The starting design, a 71-residue minibinder, sat with its first strand along the edge of a strand in the target, isopentenyl-diphosphate Delta-isomerase from Caligidae. All structures and outcomes described here were computed, and none was measured.

Target sequence: MARREFQSCVALRNKIDPVQKVLLKEFCILVDEKDTILGKASKRKCHQLDSKGKSLLHRAFSLFIFNEKNELLLQRRSKTKITFPGFWTNTCCSHPLFDVPGESNGVIGAKTASRRRVFNELGIQPESLPLEKIQFLTRILYAAPSQCKIWGENELDYIMIFKGNVVINPNPEEVYEVLYLKYEDMSDFVKEESSKGTLTPWFEIISKEFLPRWWKSIDNLESFVDKDKIHSFY

Starting binder sequence: MSRLRSREIQRFPPPVELNGVLYRIVENIQRYRNRDGSTDTDTTVHIYPADSGLDARPVATYRRSSRERRR

Co-folded model of the target and the binder:
């Protein structure tokens, strides 16, 4: 069992897309469960599972973009992504980087990283997402090994919402499909994709625990902002 | 009336090369779930020059429709 699993994951590693190989050298921000910065480690090291099935805990962000009709932009991850290839997930989710100026700075850093990544993944111009219009809501902790059990996520995740119409030009090396989801369709979408095993674990958590209330109050999110609590889903 | 829900998906296949020219392909997929459990799919395929934005005019457009039974 372990030998067959290891051989399969080595073969997957050997087929890592060249763009993804370069991104694996970027440095993520290592944190403890209280969001104290401990240092940096490469994206590769942060996503490799150890012998106990855990990877290094690092900061991440989850950004949800709603258009003016209150529809949620979702992406399906390209088939070349290292973790959860071909899965439906947030509008954008990635990492603040240790060596990018300003990205280590808590909420502002997470917003800055999200503007960089929506440009790289979805072709959304950063000026379409002014920092003051990106609403931070809360932070969560979660861990999720991928199917191959070599790669996984272990993240302190900053959850943020932006409402506004954006022009997208998705990068097919990062994004396979996009969808604008209506509120009334959310329950069925989550059930259908979960039964297929194509929802990322963090989207499944966020869509179940937070999104219904936030979506219903999309024009008045201030009461949901919680800068103090970090919600654990370990 | 016979439809329970519809969904619009945009798909971004890898670019294709034809006669040394690179093209970007975008598939606009409208999928309808029917009360009898079947699925109707209307797909519009737009072809763009690889260096264009999606607000440009496509150089070609193709359309197809299909129906998939529950089985």
């Amino acid at each position: 069992m372990a030998r067959r699993e290891f051989q399969s994951c080595v073969a997957l590693r050997n087929k890592i897309d060249p763009v993804q190989k370069v991104l694996l050298k970027e440095f993520c921000i290592l944190v403890d469960e209280k969001d104290t910065i401990l240092g940096k480690a490469s994206k590769r090291k942060c996503h490799q599972l150890d012998s106990k099935g855990k990877s290094l805990l690092h900061r991440a962000f989850s950004l949800f973009i709603f258009n003016e009709k209150n529809e949620l932009l979702l992406q399906r991850r390209s088939k070349t992504k290292i973790t959860f290839p071909g899965f439906w997930t947030n509008t954008c989710c990635s990492h603040p980087l240790f060596d990018v100026p300003g990205e280590s700075n808590g909420v502002i850093g997470a917003k800055t990283a999200s503007r960089r990544r929506v440009f790289n993944e979805l072709g959304i111009q950063p000026e379409s997402l002014p920092l003051e219009k990106i609403q931070f809501l809360t932070r969560i902790l979660y861990a999720a090994p991928s199917q191959c059990k070599i790669w996984g996520e272990n993240e302190l995740d900053y959850i943020m919402i932006f409402k506004g119409n954006v022009v997208i030009n998705p990068n097919p090396e990062e994004v396979y499909e996009v969808l604008y989801l209506k509120y009334e369709d959310m329950s069925d979408f989550v059930k259908e994709e979960s039964s297929k095993g194509t929802l990322t674990p963090w989207f499944e958590i966020i869509s179940k625990e937070f999104l219904p209330r936030w979506w219903k109050s999309i024009d008045n999110l201030e009461s949901f902002v919680d800068k103090d609590k970090i919600h654990s889903f370990y | 009336m016979s439809r329970l829900r519809s969904r619009e998906i945009q798909r971004f296949p890898p670019p294709v090369e034809l006669n040394g020219v690179l093209y970007r392909i975008v598939e606009n997929i409208q999928r309808y779930r029917n009360r009898d459990g079947s699925t109707d799919t209307d797909t519009t395929v737009h072809i763009y020059p690889a260096d264009s934005g999606l607000d440009a005019r496509p150089v070609a457009t193709y359309r197809r429709s299909s129906r998939e039974r529950r089985r």

Binder Gln10 and Phe12 made backbone hydrogen bonds to target Val178 and Tyr176. Between them, Arg11 lay against target Tyr176 and Glu177, hydrogen-bonding to the first and forming a salt bridge with the second. Binder Ile9 rested on target Glu177 and Leu179, and the Phe12 ring on Pro170, Pro172, Glu177 and Val178. At one end of the site, binder Arg5 and Arg7 paired with Glu192 in a target helix. At the other, binder Arg24 hydrogen-bonded to Asn169 and the Pro170 backbone in a target loop, with binder Leu54 against Asn169. Each step made substitutions in the best binder so far, called the reference, and was compared with it.

Step 1 combined Glu8→Ile, Ile9→Leu and Arg11→Ser and was predicted to impair binding severely. The model could not place the variant reliably. Serine is too short to reproduce arginine's interactions with target Tyr176 and Glu177, a plausible cause, although the other two substitutions may have contributed.

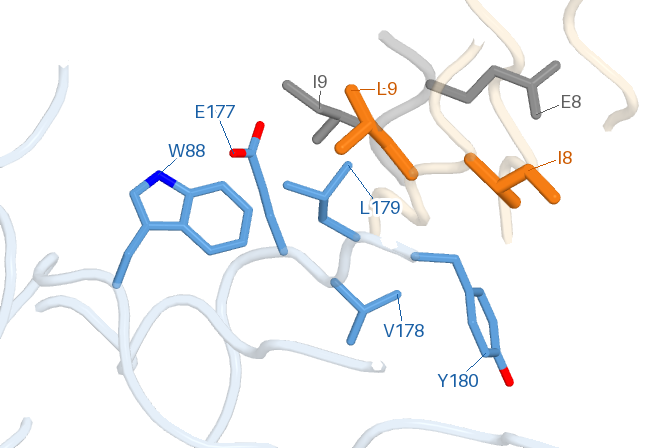
Ile9→Leu and Glu8→Ile near target Trp88 and Glu177 to Tyr180, with old side chains gray, new ones orange and target residues blue. Dashes in these pictures mark polar contacts in a single prediction; the discussion ignores those that don't recur across predictions.

In step 2, Phe12→Leu with Arg24→Phe was computed to be highly unfavorable. No dependable pose emerged. Leucine offers the target's prolines less surface than an aromatic ring, and phenylalanine cannot donate the side-chain hydrogen bonds that Arg24 made, so both may have weakened the hold on the loop.

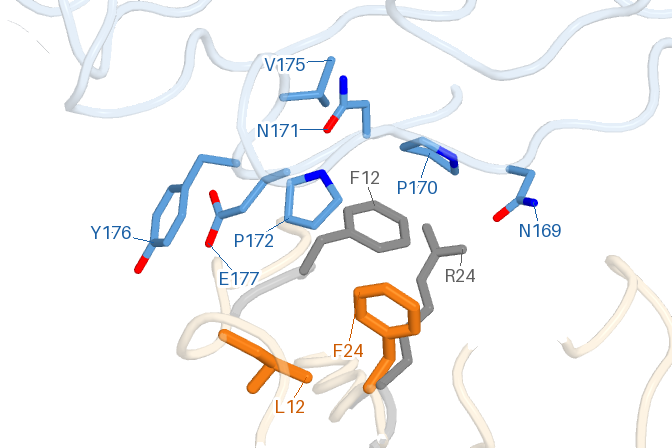
Phe12→Leu and Arg24→Phe, overlaid on the earlier pose, near target Asn169, Pro170 and Pro172.

Phe12→Tyr and Leu54→Gln, in step 3, left predicted binding about the same, and the reference was retained. Tyr12 kept the backbone hydrogen bond and still covered target Pro170, Pro172 and Val178, suggesting that a second kind of aromatic ring could fit. Gln54 only grazed target Val167, and binder Arg24 lost both hydrogen bonds without an evident net cost.

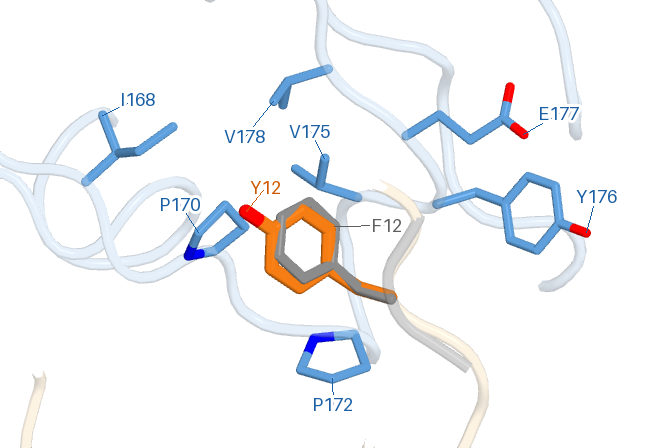
Phe12→Tyr beside target Pro170, Pro172, Tyr176 and Val178.

Step 4 paired Arg7→Tyr with Phe12→Tyr and was expected to reduce affinity. Tyr7 exchanged the salt bridge for packing against target Leu179, Leu181, Asp185 and Phe189, while binder Arg5 gained contact with Asp188. Tyr12, however, packed only against the two prolines, and Arg24 again lost its hydrogen bonds. Losses at the loop may have outweighed the new packing.

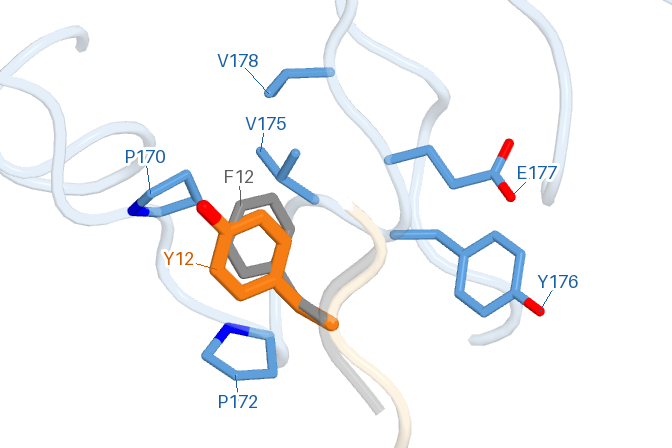
Phe12→Tyr with target Pro170, Pro172 and Val175 to Val178.

With Arg7→Asn and Ile9→Met in step 5, the design was far less likely to bind, by the model. Its position on the target was uncertain. Asparagine lacks the charge and reach for a salt bridge to target Glu192, and flexible methionine may have supported the strand less well than beta-branched isoleucine.

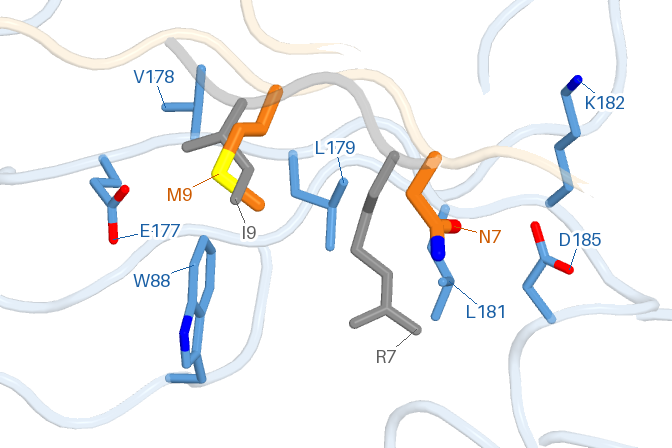
Arg7→Asn and Ile9→Met near target Trp88, Glu177, Leu179 and Leu181.

The step 6 substitutions, Arg11→Leu and Leu54→Ala, were expected to hurt greatly. The complex could not be modelled with confidence. Leucine cannot form a salt bridge with target Glu177, and alanine offers Asn169 little surface. Because step 3 had tolerated replacing Leu54, the loss of Arg11 seemed the likelier cause.

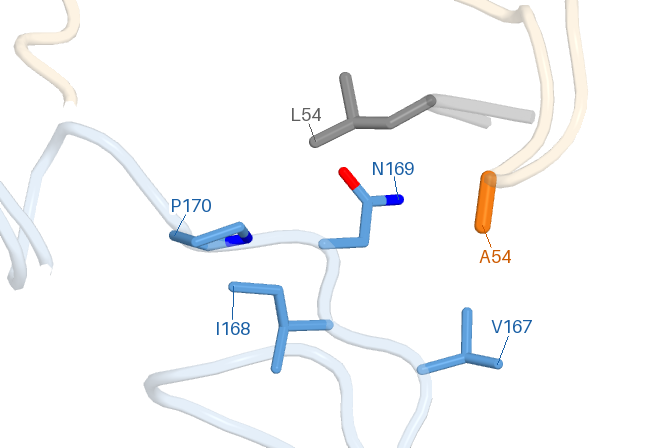
Leu54→Ala, overlaid on the earlier pose, beside target Val167 to Pro170.

Step 7 introduced Arg11→Gln and Phe12→Ile, which were predicted to impair binding sharply. No reliable arrangement was found. Glutamine can hydrogen-bond but has no charge to offer target Glu177, and isoleucine lacks the flat face that had covered the prolines.

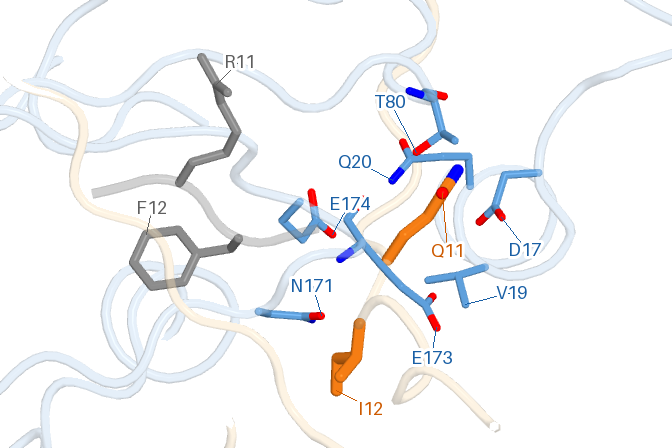
Arg11→Gln and Phe12→Ile, overlaid on the earlier pose, with target Thr80, Asn171, Glu173 and Glu174.

Pro13→Met and Leu54→Asn were computed to be unfavorable in step 8. Met13, like the proline, made only marginal contact with target Pro172. Asn54 traded packing on Asn169 for a hydrogen bond to the target's Ile168 backbone, while binder Phe12 lost contact with Glu177 and Arg24 lost both hydrogen bonds. The new bond apparently did not compensate.

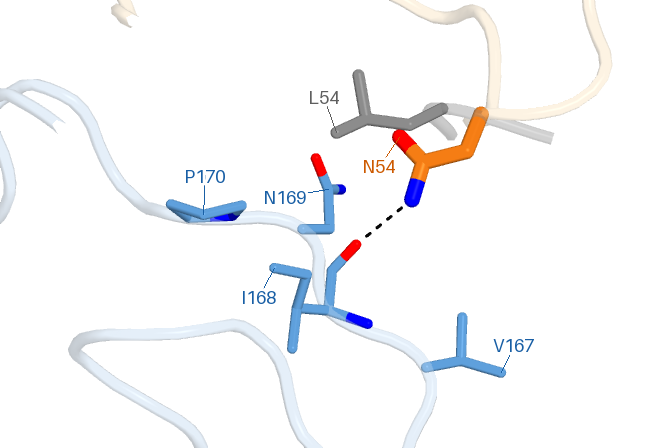
Leu54→Asn next to target Val167, Ile168, Asn169 and Pro170.

Step 9, Arg7→Glu with Arg24→Lys, was expected to lower affinity. Glu7 brought a negative charge toward an acidic target helix and only brushed Leu179 and Phe189, although binder Arg33 picked up a salt bridge to Glu192. Lys24 kept the positive charge but made neither loop hydrogen bond, perhaps because it lacks arginine's broad array of donors.

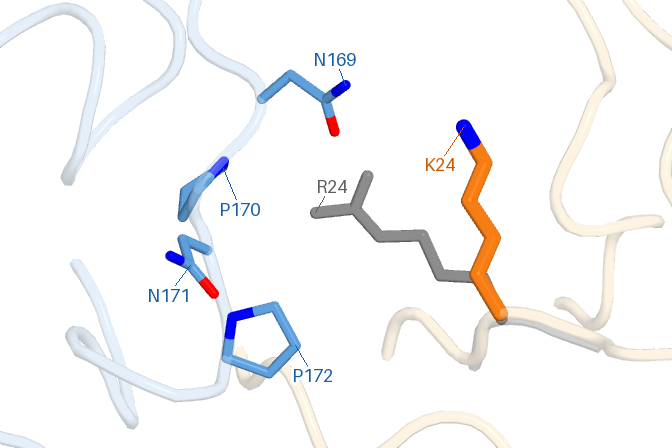
Arg24→Lys facing target Asn169 to Pro172.

In step 10, Gln10→Lys, Arg11→Ala and Phe12→Leu made the design much less likely to bind, by the model. The binder had no well-defined placement. Lysine could in principle keep the backbone bond to target Val178, so the loss of the arginine and the ring was the more plausible explanation.

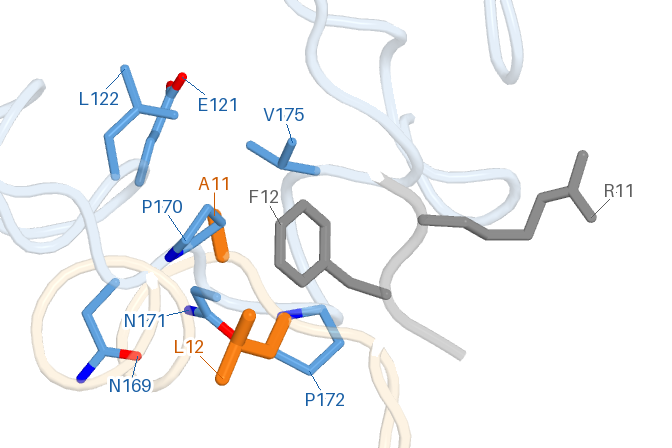
Phe12→Leu and Arg11→Ala, overlaid on the earlier pose, near target Asn169, Pro170, Pro172 and Val175.

Arg5→Tyr, Glu8→Arg and Leu54→Gln, combined in step 11, were expected to hurt. Tyr5 reduced the salt bridge with target Glu192 to a hydrogen bond, and Arg8 and Gln54 stayed peripheral. Binder Arg7 gained a salt bridge to target Glu193, but Phe12 lost its packing on Pro172 and Glu177, and Arg24 its bond to Asn169. Both ends of the interface may have loosened.

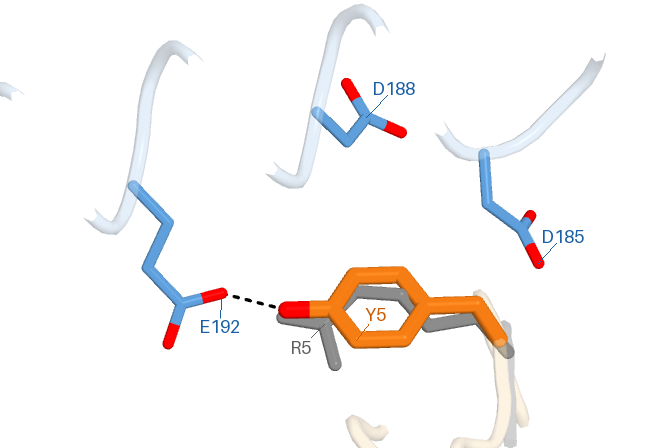
Arg5→Tyr beside target Asp185, Asp188 and Glu192.

Step 12 brought Arg11→Gly together with Phe12→Leu and was computed to be strongly unfavorable. The model again settled on no trustworthy pose. Glycine leaves no side chain for target Tyr176 and Glu177 and tends to destabilize strands, probably compounding the loss of the neighboring ring.

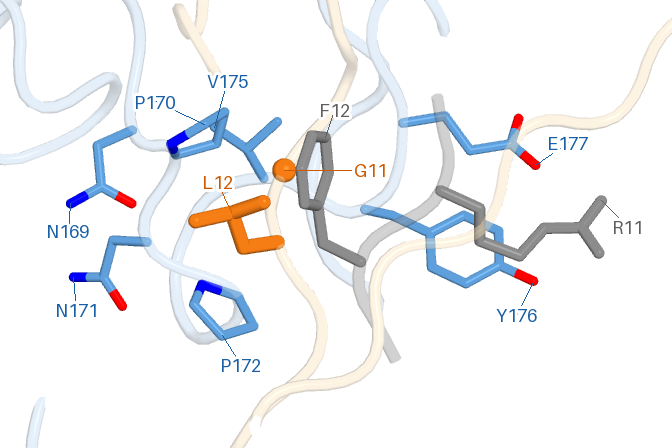
Phe12→Leu and Arg11→Gly, overlaid on the earlier pose, near target Pro170, Pro172, Tyr176 and Glu177.

Step 13 combined Arg7→Tyr with Arg33→His, was predicted to improve binding, and became the reference. As in step 4, Tyr7 gave up the salt bridge and lay against target Leu179, Leu181, Asp185 and Phe189, a largely nonpolar patch suited to a ring. Binder Arg5 added packing on Asp188. This time Phe12 was present, losing only its Glu177 contact, and Arg24 still bonded to Asn169. Tyr7 may therefore have paid off when the loop contacts largely held, though His33, which merely grazed target Glu192, could also have contributed.

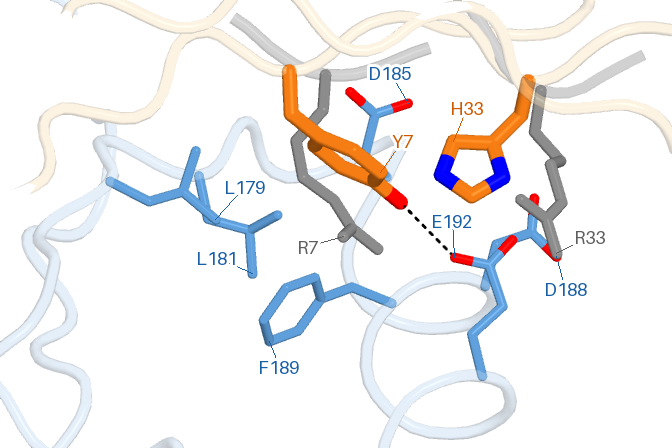
Arg7→Tyr and Arg33→His near target Leu179, Leu181, Phe189 and Glu192.

On this new reference, step 14 made Ile9→Met, Glu17→Gly and Asp51→Asn, which were expected to reduce affinity greatly. Met9 still packed against target Glu177 and Leu179, and the other two positions had no stable target contact before or after. Binder Arg11 came close to the like-charged target Arg76, and Arg24 lost its bond to Asn169. These shifts did not clearly explain so large a decline, and glycine may also have destabilized the binder's second strand.

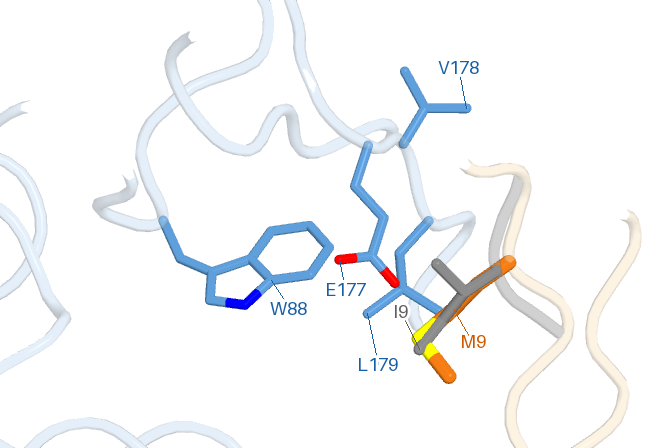
Ile9→Met against target Trp88, Glu177, Val178 and Leu179.

Glu17→Asp, Leu22→Ile and Arg24→Asn were predicted to impair binding in step 15. Binder positions 17 and 22 remained out of steady contact. Asn24 lost the hydrogen bond to target Asn169, probably because it was too short, and this was the only evident change at the interface.

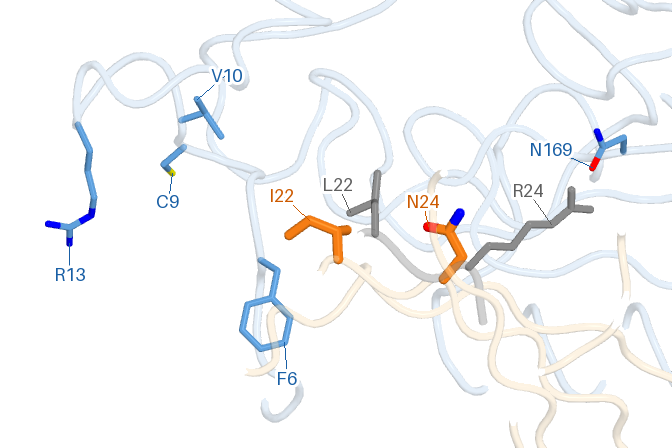
Arg24→Asn and Leu22→Ile with target Phe6, Val10, Arg13 and Asn169.

In step 16, Arg11→Tyr with Gly20→Val was expected to hurt badly. The variant could not be confidently positioned. Tyrosine can pack and hydrogen-bond but cannot complement the charge of target Glu177. Valine may also have strained the binder loop at position 20, which had made no lasting target contact.

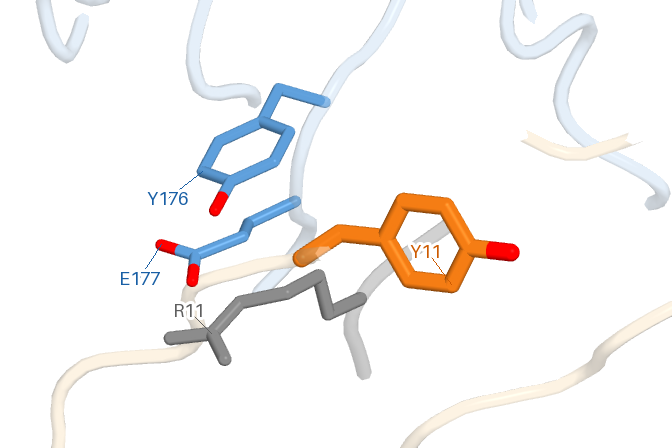
Arg11→Tyr, overlaid on the earlier pose, beside target Tyr176 and Glu177.

Step 17 combined Glu8→Asp, Pro13→Tyr and His46→Asn, was computed to be favorable, and became the reference. Like their predecessors, Asp8 only skimmed target Val178 to Tyr180, Tyr13 skimmed Pro172, and Asn46 had no steady contact. Binder Phe12 regained its packing on Glu177, hinting at an indirect adjustment of the strand, but the contacts did not identify which substitution was responsible.

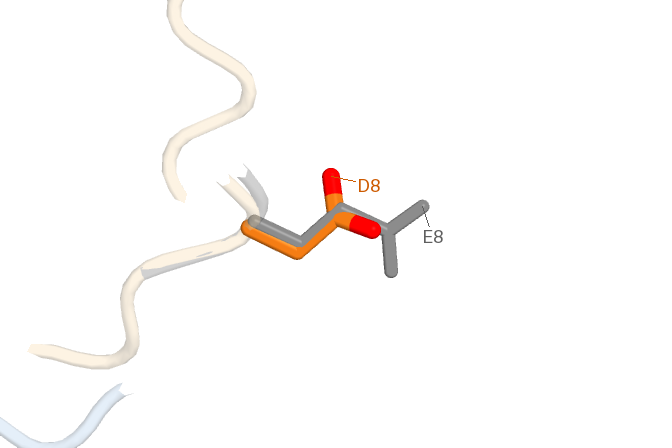
Glu8→Asp, with no target residue close enough to be drawn.

The step 17 design was the best overall, with a confidently modelled interface and better predicted binding than the start. It carried Arg7→Tyr, Glu8→Asp, Pro13→Tyr, Arg33→His and His46→Asn.

Final binder sequence: MSRLRSYDIQRFYPPVELNGVLYRIVENIQRYHNRDGSTDTDTTVNIYPADSGLDARPVATYRRSSRERRR

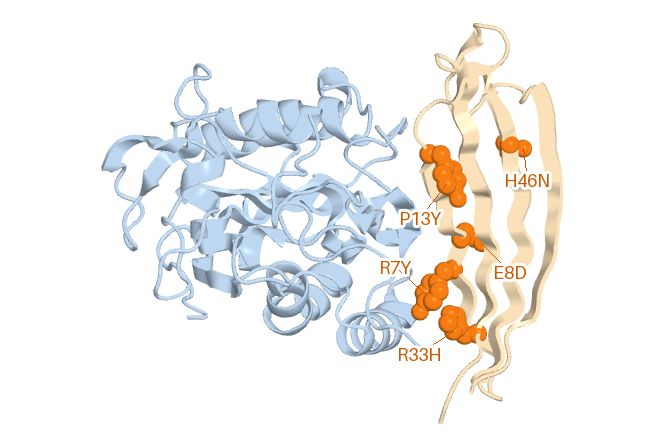
The whole final complex, with the target pale blue, the binder pale orange and side chains that differ from the start as orange spheres.

For this target, the predictions favored a binder strand paired with the backbone of Tyr176 and Val178 through positions 10 and 12. Along that strand they favored arginine at 11 for target Tyr176 and Glu177, phenylalanine at 12 over Pro170, Pro172 and Val178, and isoleucine at 9 against Trp88, Glu177 and Leu179. Toward the target helix, the preferred arrangement placed tyrosine at 7 on Leu179, Leu181 and Phe189, with arginine at 5 reaching Glu192. Arginine at 24 suited the target loop, although its hydrogen bonds were not always essential, and leucine at 54 appeared more replaceable.

The predictions argued most strongly against removing Arg11 or putting an aliphatic side chain at 12, where tyrosine was tolerated in one of two combinations. Designs with leucine or methionine at 9, asparagine or glutamate at 7, or a replacement for Arg24 also fared worse. Because every step made several substitutions, these preferences remained inferences from combinations.